The target was a CopG family ribbon-helix-helix protein from Thermomonas, or possibly one domain of it.

Target sequence: MTDLVLRDIAPDLAERIRKLAELQGRSVHDVMAEVLDAGVFACEIKLRKQLDLEEEAALKQAIAALEQVPDDTGFGLIGRI

Starting antibody Fv, with heavy (HC) and light (LC) chains each numbered sequentially: VH: QVQLVQSGAEVKKPGSSVKVSCKASGGTSIMQLFSWVRQAPGQGLEWMGWIITVFGLINYAQKFQGRVIITADESSNTAYMELNSLKSEDTAVYYCAKGPVNASGVSSSFGGLALAIWGQGTMVTVSS VL: DIVLTQTPLSLPVSLGDQASISCRSSQSLLDLFGYNDLHWYLQKPGQSPKLLIYKISNRASGVPDRFSGSGSGTDFTLKISRVEAEDLGVYFCSQANYSFTLTFGAGTKLELK

Modelled complex:
Amino acid sequence: MTDLVLRDIAPDLAERIRKLAELQGRSVHDVMAEVLDAGVFACEIKLRKQLDLEEEAALKQAIAALEQVPDDTGFGLIGRI
Amino acid sequence: QVQLVQSGAEVKKPGSSVKVSCKASGGTSIMQLFSWVRQAPGQGLEWMGWIITVFGLINYAQKFQGRVIITADESSNTAYMELNSLKSEDTAVYYCAKGPVNASGVSSSFGGLALAIWGQGTMVTVSS
Amino acid sequence: DIVLTQTPLSLPVSLGDQASISCRSSQSLLDLFGYNDLHWYLQKPGQSPKLLIYKISNRASGVPDRFSGSGSGTDFTLKISRVEAEDLGVYFCSQANYSFTLTFGAGTKLELK
Repeated sequence: MTDLVLRDIAPDLAERIRKLAELQGRSVHDVMAEVLDAGVFACEIKLRKQLDLEEEAALKQAIAALEQVPDDTGFGLIGRI
Repeated sequence: QVQLVQSGAEVKKPGSSVKVSCKASGGTSIMQLFSWVRQAPGQGLEWMGWIITVFGLINYAQKFQGRVIITADESSNTAYMELNSLKSEDTAVYYCAKGPVNASGVSSSFGGLALAIWGQGTMVTVSS
Repeated sequence: DIVLTQTPLSLPVSLGDQASISCRSSQSLLDLFGYNDLHWYLQKPGQSPKLLIYKISNRASGVPDRFSGSGSGTDFTLKISRVEAEDLGVYFCSQANYSFTLTFGAGTKLELK
């Protein structure tokens, strides 16, 4: 367990967190930890899918570039990517 | 203490569909990840997919993509797994499983995808 | 997809023996985010699986300290220092990869000789 400190939280967000904890009968700490864990996981999924799409697109472009290199011009732009 | 209670056993004909329910009780988590895992008789475990209820984020195993539909009802704290176009090889025990339990629980995070709590299983038999 | 290969598939033991179960992944479990999400489950006859070890080496609540997990890269091991009757059953390793899909090993049956 490590401490992470966030200062200057917007007052309306802080109140929303306190109200959520109250309505759930839970501590502010436990509610925040749950929301952060789930939010971080959701961000990781989205970021990973974006990176996979970018990697696939780059591969498709590289293959297409290789297929369009004329035999007469022989020197490979591909080796410089 | 969180418990997962699944719907009862079902016998289905090939080509039909089944929808298994999984109700979580005894916990107060507002964000839950439910996974569905099946086990054919005498076989190992096979992951089917998961859902994070509040975000509506869903991920399916590729083998089941297009045949499985995983949903949740927040008001009843219940997850559902529907498997369509049933074949005899879909005969299995279907488990729901949950992790994480909460920030202070044994399972540490959503990112780990450790399945800390399992339902009792639902036997689905597909026969002519 | 990552394939998890468990060895042995069957492990006959006497009570009190040490037991060691291997799980090998087809590729490294470290991803862009640095996660090593290899878990171990025990399924006793007629029961649902139960989490034993999460994230390689962390014991789940109520799991005795005779269970330990270790490993890195592609090779992971579950050890039982002294097998008890309640430890008999099928052990599965499981991983979540960087695409957040789960796979399971085929299982290792721990059984009496």

All structures and effects on binding were predicted computationally rather than measured.

## Step 1: CDR-H3 and CDR-L1

HC Ser108→Thr, HC Ser109→Arg and LC Leu32→Glu were together predicted to be neutral, and were not kept. Thr108, like the serine, only grazed target Asp37, whereas Arg109 formed a backbone hydrogen bond with it and lay against target Phe41. Glu32 exchanged a hydrophobic contact with target Leu51 for a salt bridge to target Arg48. These gains may have been offset as HC Phe110 lost its packing against Asp37, and LC Tyr98 against Arg48.

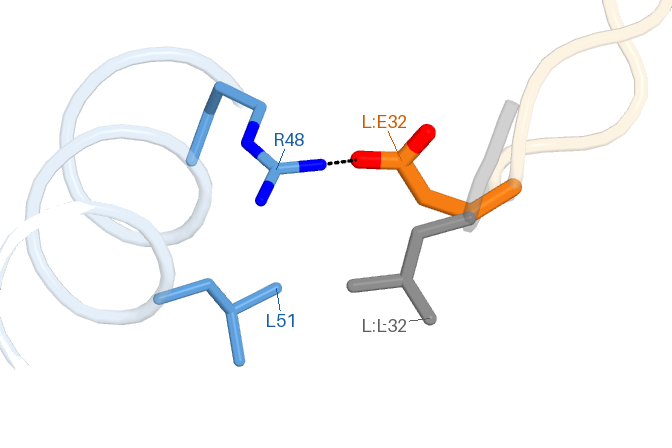
LC Leu32→Glu near target Arg48 and Leu51, with the old side chain gray, the new one orange and target residues blue. The close-ups each come from a single predicted structure, whose polar contacts are dashed; the discussion ignores those that don't recur across predictions.

## Step 2: CDR-L1 and CDR-L3

Modelling placed LC Tyr35→Glu with LC Ser99→Lys level with the parent sequence, which was retained. Tyr35 had packed against and hydrogen-bonded to target Glu44, while Ser99 had brushed target Arg48 and Asp52. Glutamate might repel Glu44, but the variant could not be positioned reliably, so the tie was uncertain and unexplained.

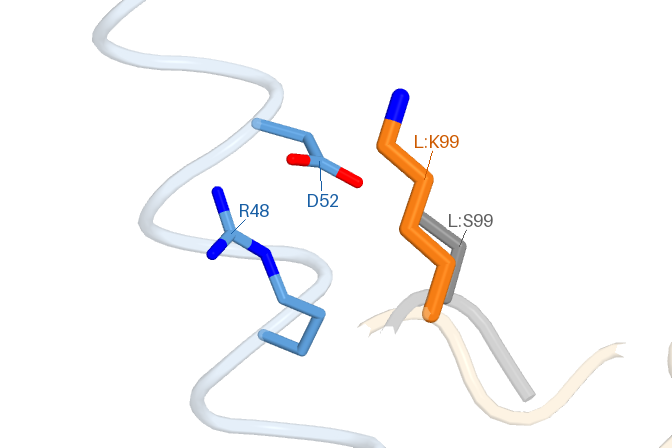
LC Ser99→Lys, shown with target Arg48 and Asp52.

## Step 3: CDR-H1 and CDR-H3

Following HC Met31→Ile and HC Asn102→Tyr, the Fv was predicted to bind more strongly, and it became the parent sequence. Ile31 preserved methionine's backbone hydrogen bond to target Glu34 and its packing against target Glu34, Val35 and Ala38. Asn102 had made no stable contact, but the larger tyrosine lay across target Ala33, Glu34 and Asp37 and hydrogen-bonded to the last. This added surface offered a plausible explanation, although neither mutation was tested alone.

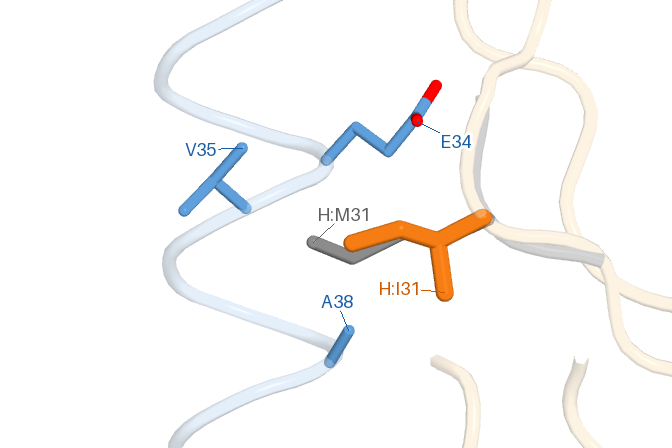
HC Met31→Ile beside target Glu34, Val35 and Ala38.

## Step 4: CDR-H3 and CDR-L3

The combination of HC Tyr102→Val and LC Tyr98→Phe was neutral for predicted binding and was set aside. Val102 lost all of the tyrosine's contacts. Phe98 only skimmed target Arg48, with which Tyr98 had packed and shared a backbone hydrogen bond. These losses did not explain the tie, which cautioned against crediting the previous gain to Tyr102 alone.

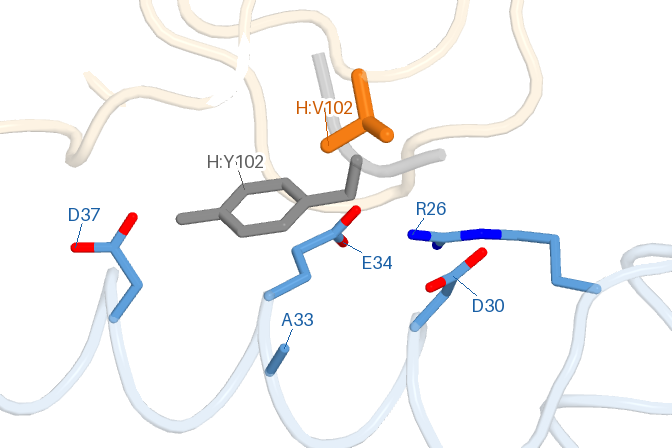
HC Tyr102→Val with target Arg26, Asp30, Ala33, Glu34 and Asp37.

## Step 5: CDR-H1, CDR-H2 and CDR-L1

HC Ile30→Leu, HC Leu57→Ile and LC Asp31→Glu gave what was probably a better binder by prediction, and all were carried forward. Leu30 maintained the packing on target Leu20 and Gln24 and the backbone hydrogen bond to target Glu34. Ile57 kept the contact with target Ala42 and also reached target Ile45, while LC residue 31 had no lasting contact in either form. Broader hydrophobic coverage may have outweighed the loss of HC Ile31 packing against Glu34.

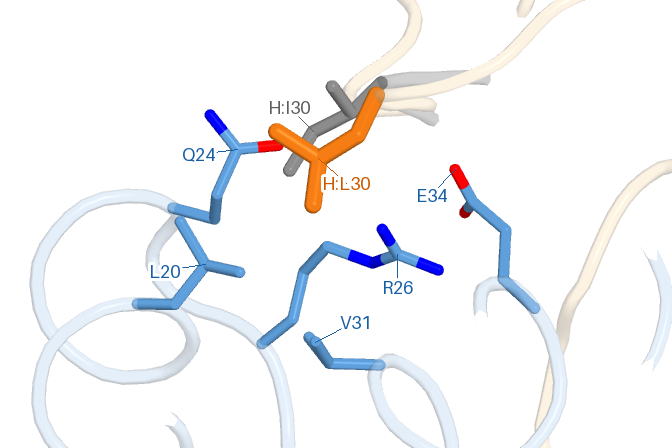
HC Ile30→Leu among target Leu20, Gln24, Arg26, Val31 and Glu34.

## Step 6: CDR-H1 and CDR-H3

The calculations put HC Thr28→Val, HC Gly105→Leu and HC Phe110→Asn far below the parent sequence, and they were discarded. Val28 lost threonine's packing and backbone hydrogen bond with target Arg26. Phe110 had covered target Asp37, Ala38 and Phe41, with a backbone hydrogen bond to Asp37, whereas the small, polar asparagine scarcely reached Phe41. HC Tyr102 also lost its hydrogen bond and its contact with target Ala33. New packing by Leu105 on Ala33 and HC Leu33 on Phe41 apparently could not compensate.

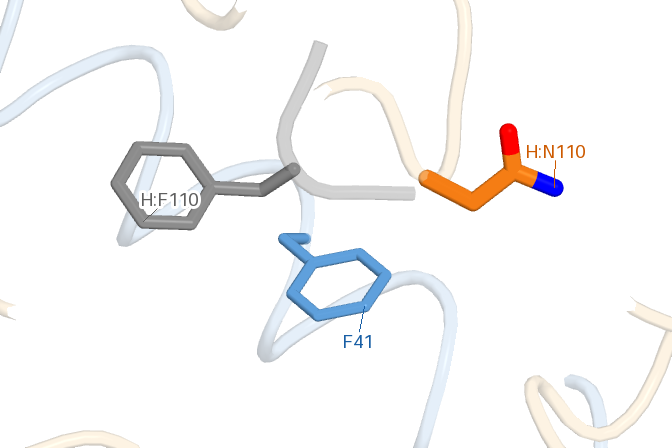
HC Phe110→Asn near target Phe41, with the old binder superposed on the new pose.

## Step 7: CDR-H1, CDR-H3 and CDR-L3

After HC Leu30→Arg, HC Gly105→Leu and LC Phe100→Met, predicted binding was far weaker, and the parent sequence stood. Gly105 had been free of stable contacts, but Phe100 had rested against target Phe41, Glu44, Ile45 and Arg48. Losing that ring, or introducing a charge where Leu30 had met target Leu20, could have been costly. No reliable pose emerged to test either explanation.

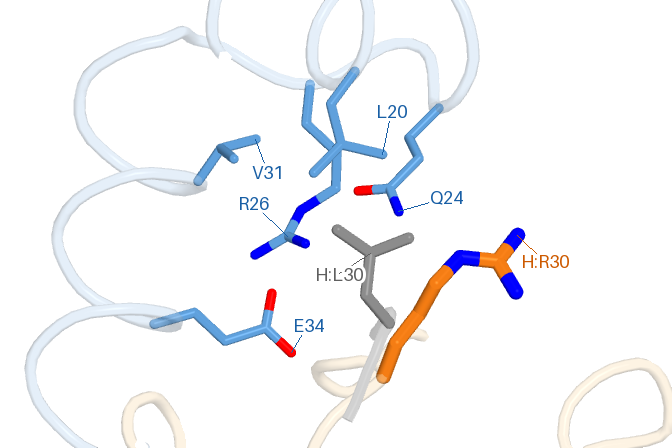
HC Leu30→Arg with target Leu20, Gln24, Arg26, Val31 and Glu34.

## Step 8: CDR-H1 and CDR-H3

The HC Leu30→Phe and HC Ser109→Val pair hurt predicted binding and was rejected. Phe30 kept the contacts with target Gln24 and Glu34 but lost target Leu20, suggesting that a flat ring fitted less well than a branched aliphatic chain. Val109 gained a backbone hydrogen bond to target Asp37, which, as in step 1, came without an overall improvement.

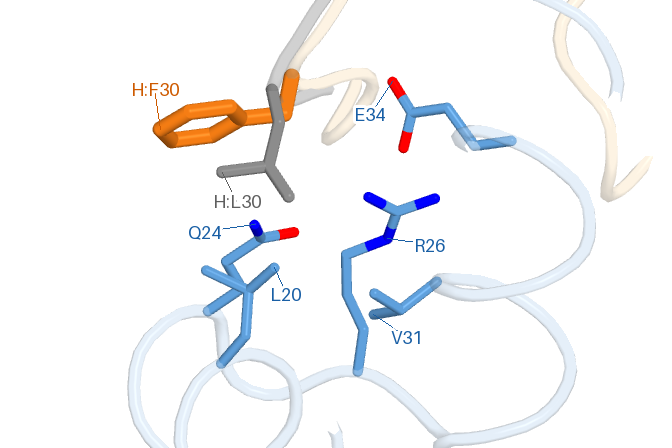
HC Leu30→Phe with target Leu20, Gln24, Arg26, Val31 and Glu34.

## Step 9: CDR-H2, CDR-H3 and CDR-L3

HC Ile52→Leu, HC Ala103→Gly and LC Tyr98→Glu yielded a predicted improvement and defined the new parent sequence. Leu52 sat against target Phe41, as isoleucine had. Gly103 came marginally into contact with target Asp30, while Glu98 largely gave up tyrosine's packing on target Arg48. HC Phe110 now also reached target Glu34. Glycine may have let CDR-H3 settle, and glutamate may have complemented Arg48 electrostatically, but the contacts offered no firm explanation.

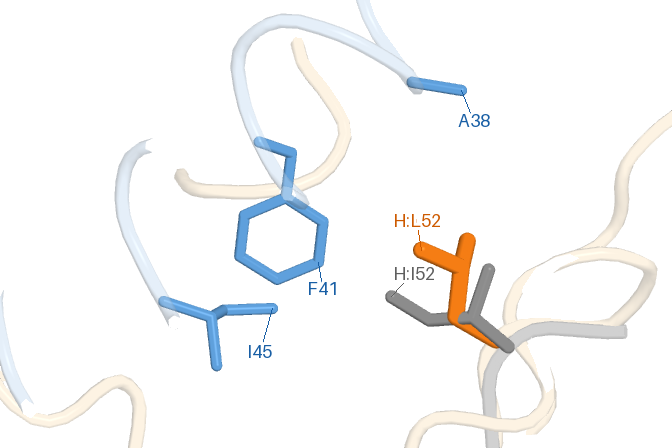
HC Ile52→Leu near target Ala38, Phe41 and Ile45.

## Step 10: CDR-H2 and CDR-H3

Modelling ranked HC Leu52→Ile, HC Tyr102→Asn and HC Phe110→Tyr below the parent sequence, so none was adopted. Ile52 still met target Phe41, but Asn102 replaced tyrosine's packing and hydrogen bond with glancing contacts to target Arg26 and Glu34. Tyr110 retained the ring's interactions except that with Glu34. Reduced coverage of the target helix may have outweighed a new salt bridge between LC Glu98 and target Arg48, although Tyr102 had been replaced without net cost in step 4.

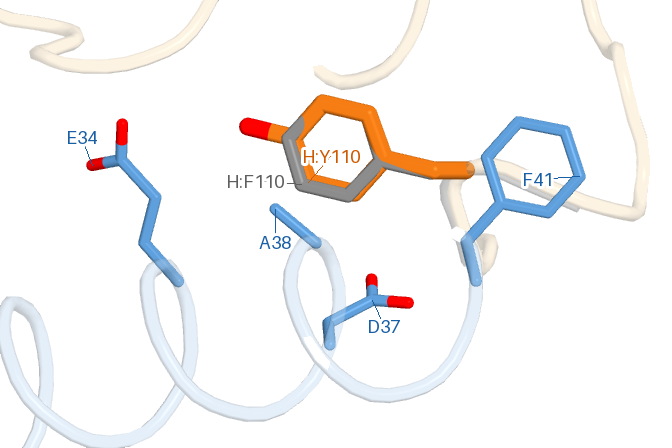
HC Phe110→Tyr against target Glu34, Asp37, Ala38 and Phe41.

## Step 11: CDR-H3 and CDR-L1

With HC Gly105→Asp, HC Phe110→Tyr and LC Glu31→Thr, the Fv was expected to bind about as strongly as before, and the parent sequence was kept. Neither HC residue 105 nor LC residue 31 engaged the target before or after. Tyr110 reproduced all of phenylalanine's contacts, and LC Glu98 again paired with target Arg48. The added hydroxyl thus seemed tolerable, making Tyr110 a less likely cause of the preceding decline.

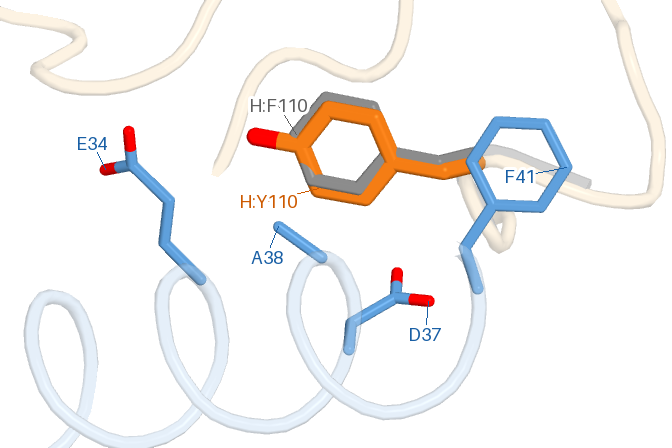
HC Phe110→Tyr with target Glu34, Asp37, Ala38 and Phe41.

## Step 12: CDR-H1 and CDR-H3

Introducing HC Leu30→His and HC Phe110→His weakened predicted binding, and both were dropped. His30 matched the leucine's current contacts with target Gln24 and Glu34. His110, however, left the surface spanning target Glu34 to Phe41 and only brushed target Glu44. HC Leu52 lost Phe41, though HC Ile31 regained packing on Glu34. The smaller, more polar ring at position 110 appeared the likelier liability.

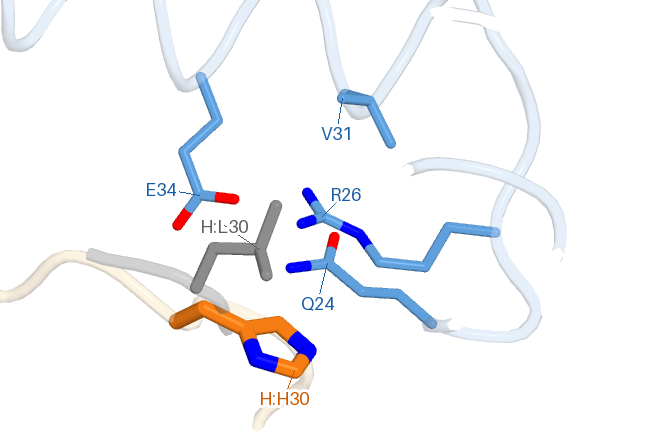
HC Leu30→His near target Gln24, Arg26, Val31 and Glu34.

## Step 13: CDR-L3

LC Ser99→Asn with LC Leu102→Ile was computed to be a neutral change and was not taken forward. Ser99 had grazed target Arg48, and asparagine added only a similarly faint contact with target Asp52. LC residue 102 made no persistent contact in either form, consistent with conservative mutations outside the core of the interface.

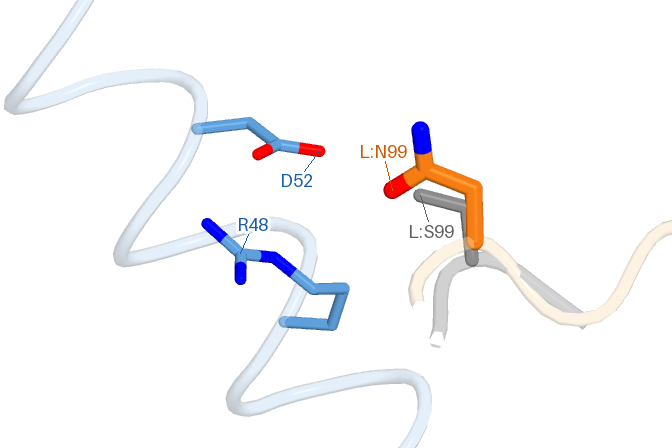
LC Ser99→Asn beside target Arg48 and Asp52.

## Step 14: CDR-H2 and CDR-L1

Prediction placed HC Trp50→Gln, HC Phe55→Ser and LC Phe33→His far below the parent sequence, which remained in place. Trp50 had covered target Phe41 and Ile45, whereas glutamine hardly reached Phe41. Ser55 lost the ring's contacts with target Ala38, Gly39 and Ala42, and His33 those with target Glu44, Leu47 and Arg48. LC Tyr35 also disengaged from Glu44. The polar replacements probably buried too little surface, despite a new backbone hydrogen bond from HC Ile58 to target Lys49 and packing of LC Ser99 on Arg48.

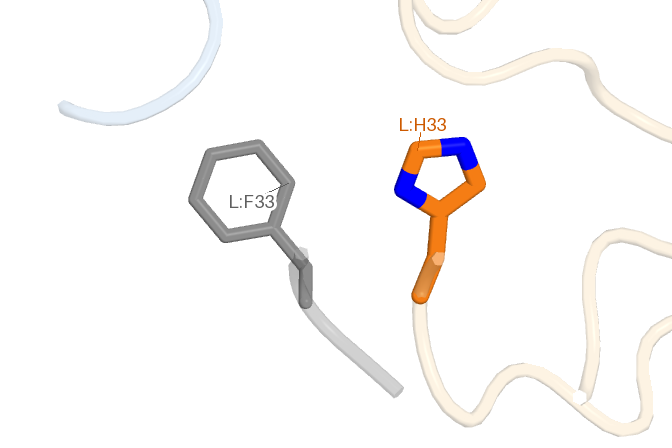
LC Phe33→His, with the old binder superposed on the new pose and no target residue near enough to draw.

## Step 15: CDR-H3, CDR-L1 and CDR-L3

Following HC Phe110→Gly, LC Leu32→Asp and LC Phe100→Val, the Fv was predicted to bind more weakly, and the mutations were rejected. Gly110 lost every contact of the ring, and Asp32 lost leucine's faint contacts with target Arg48 and Leu51. Val100 held target Phe41 and Ile45 but exchanged target Glu44 for Arg48. Neighbors shifted too: HC Ile31 left target Val35, and HC Tyr102 lost target Ala33 and its hydrogen bond to target Asp37. New contacts from HC Leu52, Tyr102 and Gly103 apparently did not make up for the missing aromatic surface.

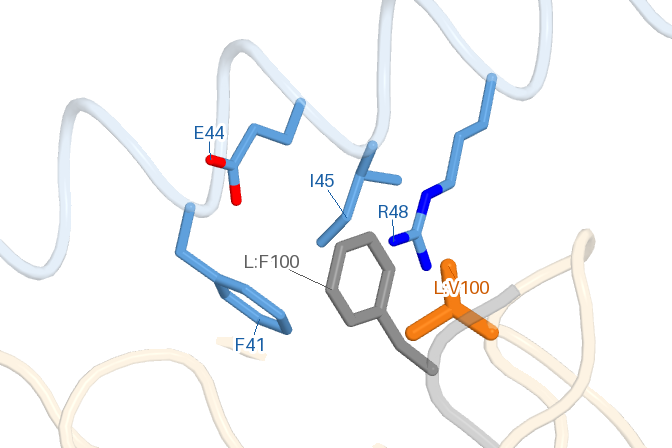
LC Phe100→Val with target Phe41, Glu44, Ile45 and Arg48.

## Final design and target preferences

The best design, reached in step 9, combined the mutations of steps 3, 5 and 9. It was predicted to bind far better than the starting Fv, with moderate confidence in the modelled interface.

Final sequence: VH: QVQLVQSGAEVKKPGSSVKVSCKASGGTSLIQLFSWVRQAPGQGLEWMGWILTVFGIINYAQKFQGRVIITADESSNTAYMELNSLKSEDTAVYYCAKGPVYGSGVSSSFGGLALAIWGQGTMVTVSS VL: DIVLTQTPLSLPVSLGDQASISCRSSQSLLELFGYNDLHWYLQKPGQSPKLLIYKISNRASGVPDRFSGSGSGTDFTLKISRVEAEDLGVYFCSQANESFTLTFGAGTKLELK

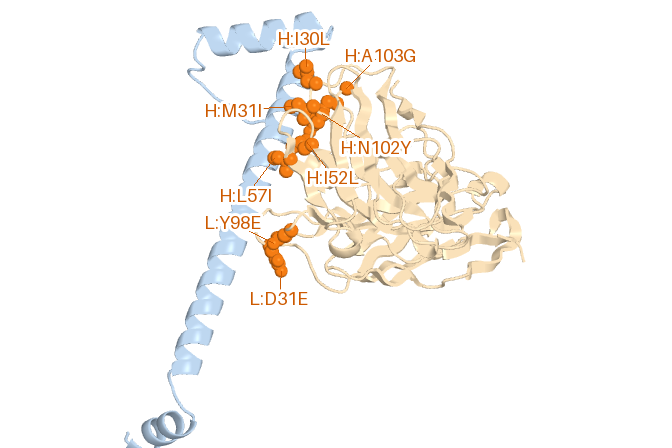
The final complex, with the target pale blue, the binder pale orange and side chains differing from the start as orange spheres.

The predictions favored hydrophobic, largely aromatic coverage of the target helix from Ala33 to Arg48. Target Phe41 was central, surrounded by HC Leu33, Trp50, Leu52 and Phe110 and LC Phe100. HC Phe55 covered the small target residues Ala38, Gly39 and Ala42, with HC Ile57 extending toward target Ile45. LC Phe33 and Tyr35 engaged target Glu44, the latter through a hydrogen bond. Branched aliphatic residues were favored at HC positions 30 and 31, beside HC Thr28 on target Arg26. Tyrosine at HC position 102 suited target Asp37, although it did not appear indispensable.

Because mutations were always combined, individual preferences remained inferences. The predictions favored phenylalanine or tyrosine at HC position 110, where asparagine, histidine and glycine all accompanied declines, as did arginine, phenylalanine and histidine at HC position 30. They argued against trading several interface aromatics for smaller polar residues, and extra salt bridges to target Arg48 came with no net benefit.